# Substitutions in a nanobody against a Nudix hydrolase domain-containing protein

The target was a Nudix hydrolase domain-containing protein from Auricularia subglabra.

Target sequence: MPDTRRPVEQAVRHTVLSHRVLDEGELSCADVVYHVGAVIWHPESKLFLLFITRKGPYKLPTQSVEGNLIPSLADPVAFVAQETGHHITPVRLRKFERLYTNATAKSNDDVKLVAVTSSESTEPFKVTVNTLCDTEGTHWGQSRQVVTMWFAGTIIDPDAPAVTPAKPTASTVRVGHLLPANYVLKYLSDRGYVGEQEYSVMEGFIKLWNLTYPDNRIRSRDLPSFALDNINTVLFQ

Starting nanobody, numbered sequentially: QVQLVESGGGLVQPGRSLRLSCAASGYSISGYYMAWYRQAPGKQRELVASIVDESYIEYADSVKGRFTISRDNGKNTVYLQMNSLKPEDTAVYYCNVNGIRYWGQGTQVTVSS

All structures and binding changes were computed rather than measured, and reflect how a model judged each variant's interface.

## G31F/Y32E

The CDR1 mutant G31F/Y32E was strongly disfavored by the calculation relative to its parent, the starting nanobody. The backbone of binder Gly31 had hydrogen-bonded to target Tyr58 and His177, and binder Tyr32 had rested against that histidine. The mutant had no reliable binding mode. A ring at 31 may have crowded the close backbone approach, although the new charge at 32 could also have been responsible.

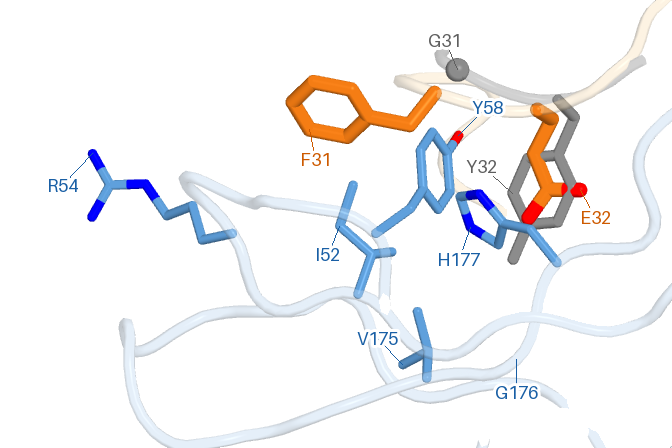
G31F/Y32E near target Tyr58 and His177, with old side chains in gray, new ones in orange and target residues in blue. In every panel, a dashed line is a polar contact in that particular model; the text follows the consensus of the predictions, so the two can differ.

## Y27F/Y56I/N98W/Y102L

The calculation heavily disfavored Y27F/Y56I/N98W/Y102L. Binder Tyr56 in CDR2 had lain against target Pro180, Asn182 and Tyr183, while Asn98 in CDR3 had hydrogen-bonded to the backbone of target Leu178. Binder Tyr27 and Tyr102 had made little or no contact. The mutant could not be placed with confidence, plausibly because isoleucine covered less surface and tryptophan could not reproduce the small amide's bond.

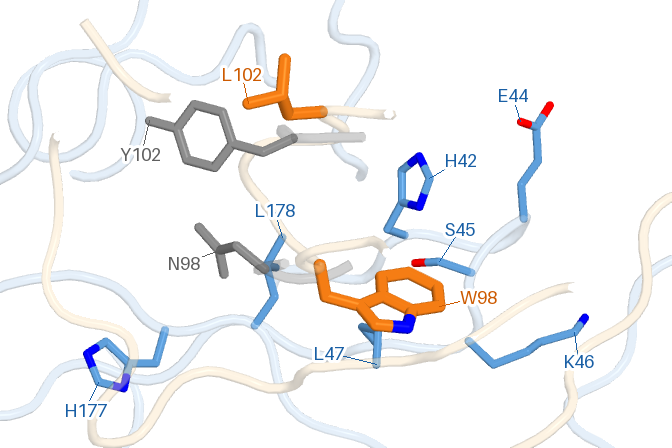
N98W/Y102L overlaid on the parent's pose, near target His42, Leu47 and Leu178.

## Y33E/N98D

Y33E/N98D was disfavored by a wide margin. Binder Tyr33 in CDR1 had packed against target Leu47 and Pro180, a nonpolar surface poorly suited to glutamate. Aspartate at 98 kept the shape of asparagine but could not donate a hydrogen bond to the target backbone. Either charge might explain why no dependable complex emerged.

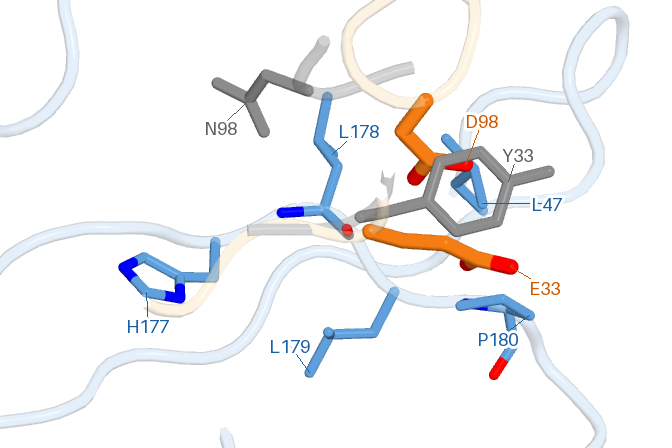
Y33E/N98D laid onto the parent's pose, beside target Leu47, Leu178 and Pro180.

## Y32F/R101T

The calculation favored Y32F/R101T, which became the parent. Binder Phe32 kept the ring contact with target His177 and also reached Pro165, so the hydroxyl appeared dispensable. In CDR3, Arg101 had hydrogen-bonded to target His86 and the Thr84 backbone, whereas Thr101 only grazed target His86, Ala162 and Leu178. The arginine's bonds were evidently not essential, but neither substitution could be credited separately.

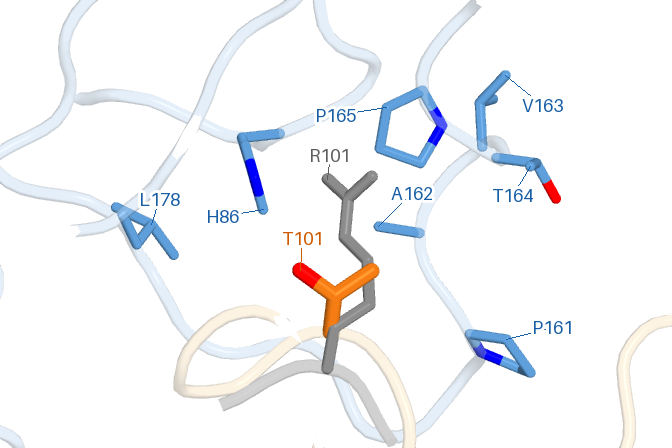
R101T beside target His86, Ala162 and Leu178.

## Y33I/N98L

Against the new parent, Y33I/N98L was strongly disfavored. It removed the binder's ring from target Leu47 and Pro180 and its amide from the Leu178 backbone, leaving no trustworthy pose. Nonpolar replacements thus fared poorly, as acidic ones had, suggesting a need for aromatic shape at 33, hydrogen bonding at 98, or both.

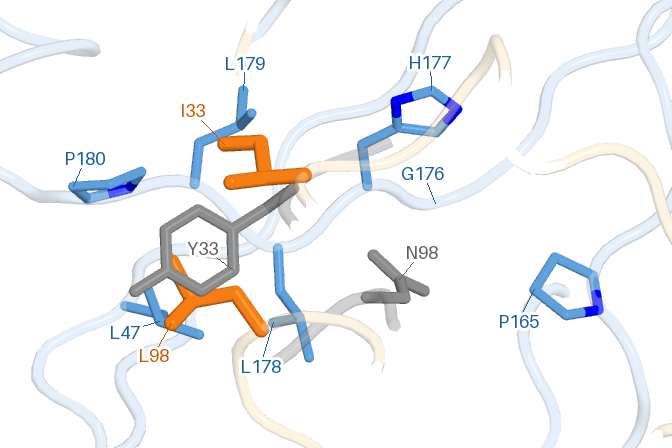
Y33I/N98L superimposed on the parent's pose, near target Leu47, Leu178 and Pro180.

## I100A/Y102F

The CDR3 mutant I100A/Y102F was sharply disfavored by the calculation. Binder Ile100 had nestled against target His42 and Leu178, and binder Tyr102 had hydrogen-bonded to target Thr164 in this parent. Alanine removed most of the nonpolar bulk, and phenylalanine lacked the hydroxyl. Either loss could have left the mutant's placement uncertain.

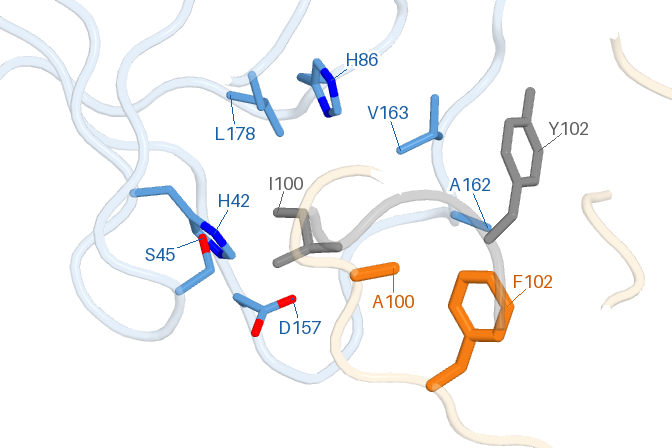
I100A/Y102F near target His42, Val163 and Leu178.

## S55T/G99D

S55T/G99D was greatly disfavored relative to the parent. Binder Ser55 in CDR2 had only brushed target Tyr183, and Gly99 in CDR3 had lightly touched target Leu47 and Leu178. The mutant found no convincing pose. Aspartate may have forced a charge against those leucines or strained a loop that relied on glycine, though the branched threonine was not ruled out.

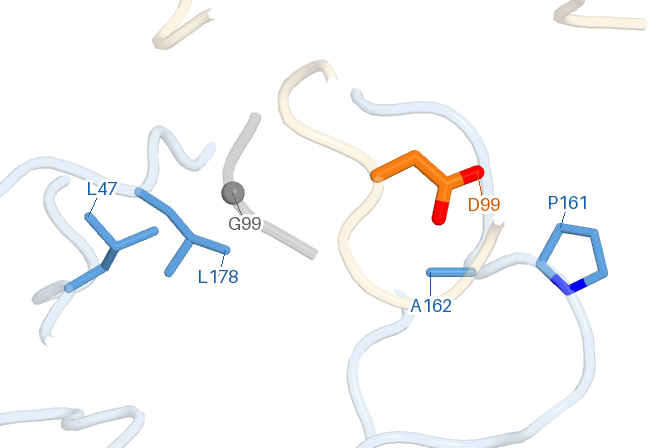
G99D overlaid on the parent's pose, beside target Leu47 and Leu178.

## S28D/F32Y/D53Y/Y102A

S28D/F32Y/D53Y/Y102A was heavily disfavored, with no reliable complex. Binder Asp53 in CDR2 had hydrogen-bonded to target Tyr183, and binder Tyr102 to target Thr164. Replacing these seemed the likelier cause, since binder Ser28 had no steady contact and Tyr32, by target His177, had been tolerated in the starting design.

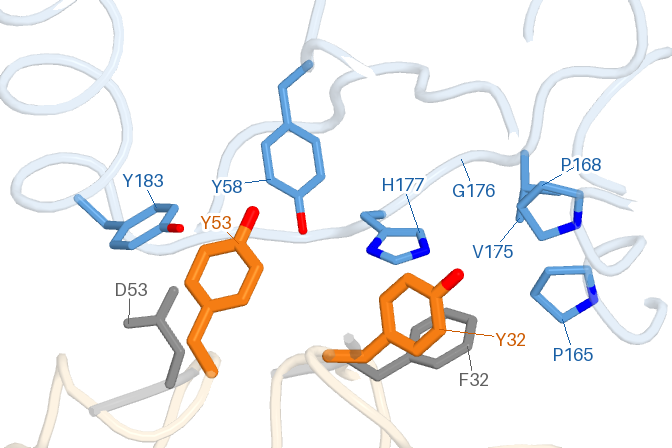
F32Y/D53Y laid onto the parent's pose, near target Pro165, His177 and Tyr183.

## Y27E/G31D/S55N/I100V

The calculation strongly disfavored Y27E/G31D/S55N/I100V. Binder Tyr27 and Ser55 had only skimmed target Pro165 and Tyr183, respectively. Aspartate at 31 may have disturbed the backbone bonds to target Tyr58 and His177, while valine at 100 offered less reach toward target His42 and Leu178. The resulting pose was uncertain, and the effects could not be separated.

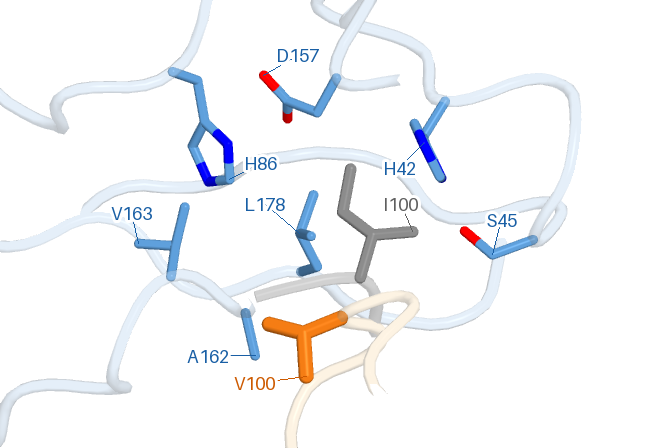
I100V near target His42, His86 and Leu178.

## D53G/Y102D

D53G/Y102D was far less favored than the parent and lacked a dependable pose. It again replaced the binder residues that had bonded to target Tyr183 and Thr164. Glycine may also have loosened CDR2, and the short aspartate at 102 probably could not match the tyrosine's reach.

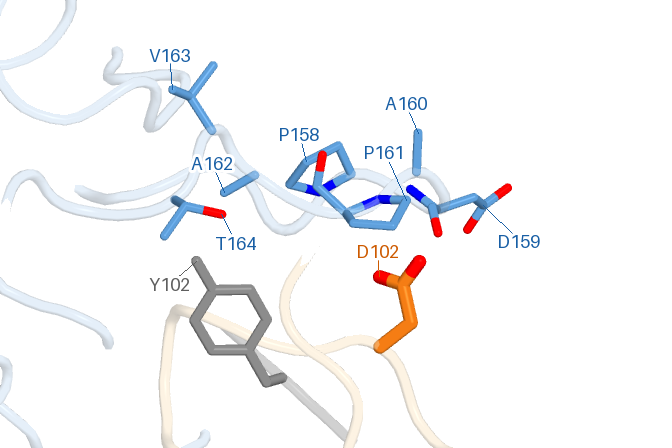
Y102D superimposed on the parent's pose, beside target Pro158 through Thr164.

## V52I

The single CDR2 substitution V52I was favored by the calculation and carried forward. Binder Val52 had packed against target Leu179, Pro180 and Tyr183, whereas Ile52 leaned only on Tyr183 in this model. A slightly larger branched side chain may have fitted this largely nonpolar patch better, but the contacts alone did not explain the gain.

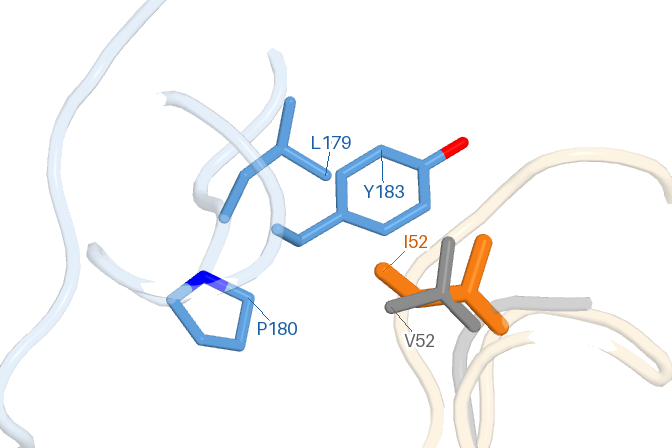
V52I beside target Leu179, Pro180 and Tyr183.

## S55L

S55L was disfavored by a large margin. Binder Ser55 had made only glancing contact with target Tyr183, which hardly explained why the leucine mutant could not be placed reliably. Threonine and asparagine had also appeared here in disfavored mutants, so the CDR2 loop may have needed a very small residue.

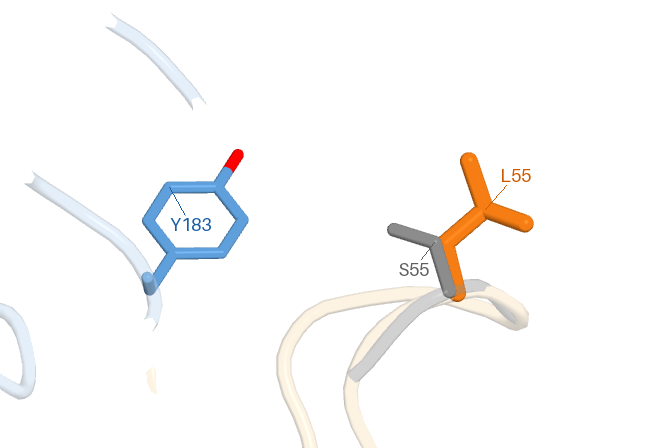
S55L beside target Tyr183.

## Y27W

The calculation sharply disfavored Y27W. In this parent, binder Tyr27 in CDR1 had just reached target Val175, and with tryptophan no convincing complex formed. The larger ring may have lacked room among the loop's existing side chains, although the contacts did not establish this.

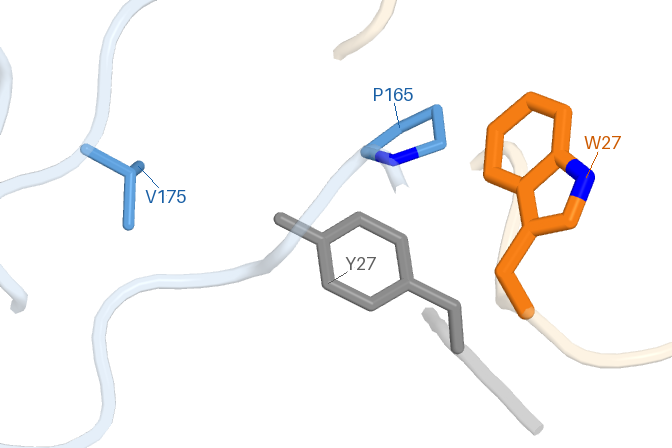
Y27W near target Pro165 and Val175.

## Y27W/F32A/M34S/E58K

Y27W/F32A/M34S/E58K was favored by the calculation and became the parent. Binder Trp27 now lay against target Val175 and His177, the surface previously covered by binder Phe32, while Ala32 only brushed target Tyr58 and His177. Binder positions 34 and 58 had no steady target contact before or after. Elsewhere, binder Asp53 gained packing against target Tyr183, while binder Ile100 and Tyr102 lost theirs against target His86 and Pro165, respectively.

Because Y27W alone had been strongly disfavored, its context mattered. Shrinking residue 32 plausibly made room for the tryptophan, though M34S and E58K may also have contributed.

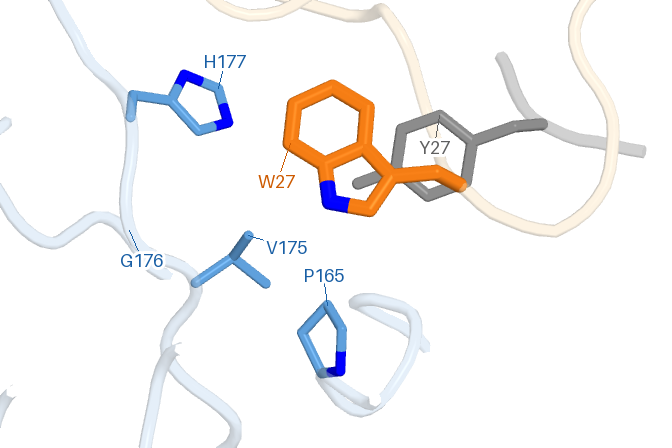
Y27W near target Val175, Gly176 and His177.

## S28L/G31L/Y33M/Y102R

S28L/G31L/Y33M/Y102R was heavily disfavored by the calculation, so the parent was retained. The backbone of binder Gly31 had hydrogen-bonded to target Tyr58 and His177, and binder Tyr33 had covered target Leu47 and Pro180. Binder Ser28 and Tyr102 had made no consistent contact. The mutant could not be positioned reliably, perhaps because leucine at 31 obstructed the close backbone approach or because flexible methionine at 33 could not replace the flat ring.

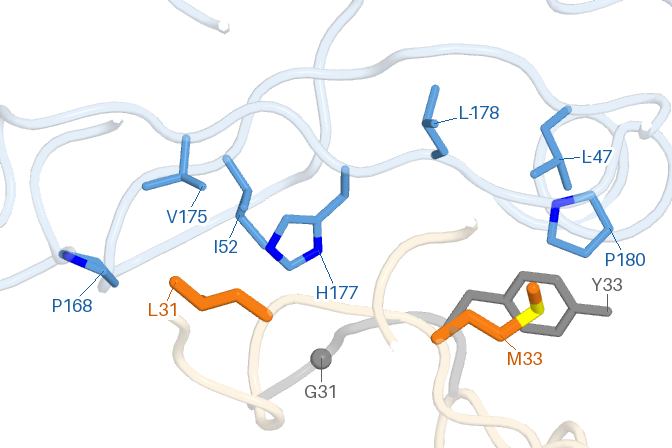
G31L/Y33M overlaid on the parent's pose, near target Leu47, His177 and Pro180.

## Y27W/Y32A/M34S/V52I/E58K/R101T

These accumulated substitutions gave the best design overall, which had a confidently predicted interface and was strongly favored over the start.

Final nanobody: QVQLVESGGGLVQPGRSLRLSCAASGWSISGAYSAWYRQAPGKQRELVASIIDESYIKYADSVKGRFTISRDNGKNTVYLQMNSLKPEDTAVYYCNVNGITYWGQGTQVTVSS

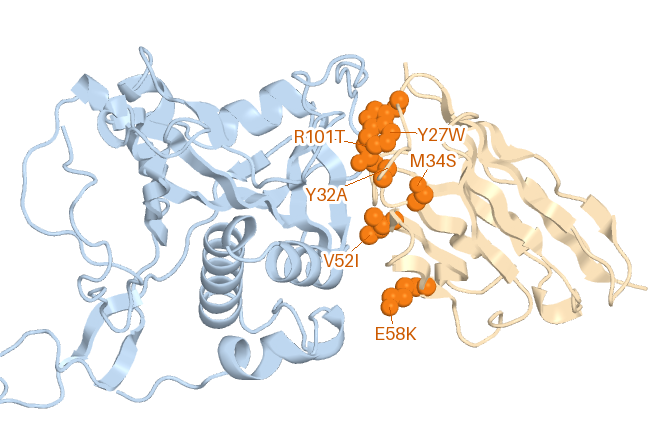
The whole final complex, with the target in pale blue, the binder in pale orange and side chains that differ from the start as orange spheres.

The predictions favored a binder that covered the target strand from Val175 to Pro180 and the helical Tyr183 beyond it. In CDR1, that meant glycine at 31, its backbone bonded to target Tyr58 and His177, and tyrosine at 33 over target Leu47 and Pro180. An aromatic ring also lay against target Val175 and His177, supplied by binder position 32 or by Trp27 when 32 was small.

In CDR2, the favored arrangement placed isoleucine at 52 against target Leu179, Pro180 and Tyr183, all contacted in the final model. Aspartate at 53 hydrogen-bonded to target Tyr183, and tyrosine at 56 covered target Pro180 and Tyr183. CDR3 supplied a small amide, Asn98, bonded to the backbone of target Gly176 and Leu178, and the nonpolar Ile100 against target His42. Arginine at 101 was unnecessary.

The predictions argued most directly against leucine at binder position 55 and against adding Trp27 alone while Phe32 remained. They also discouraged bulk or charge at Gly31, charge at Gly99, and replacement of Tyr33, Asp53, Tyr56, Asn98, Ile100 or Tyr102. That evidence came only from combined substitutions, and was especially uncertain for binder Tyr102, which ended without a steady target contact.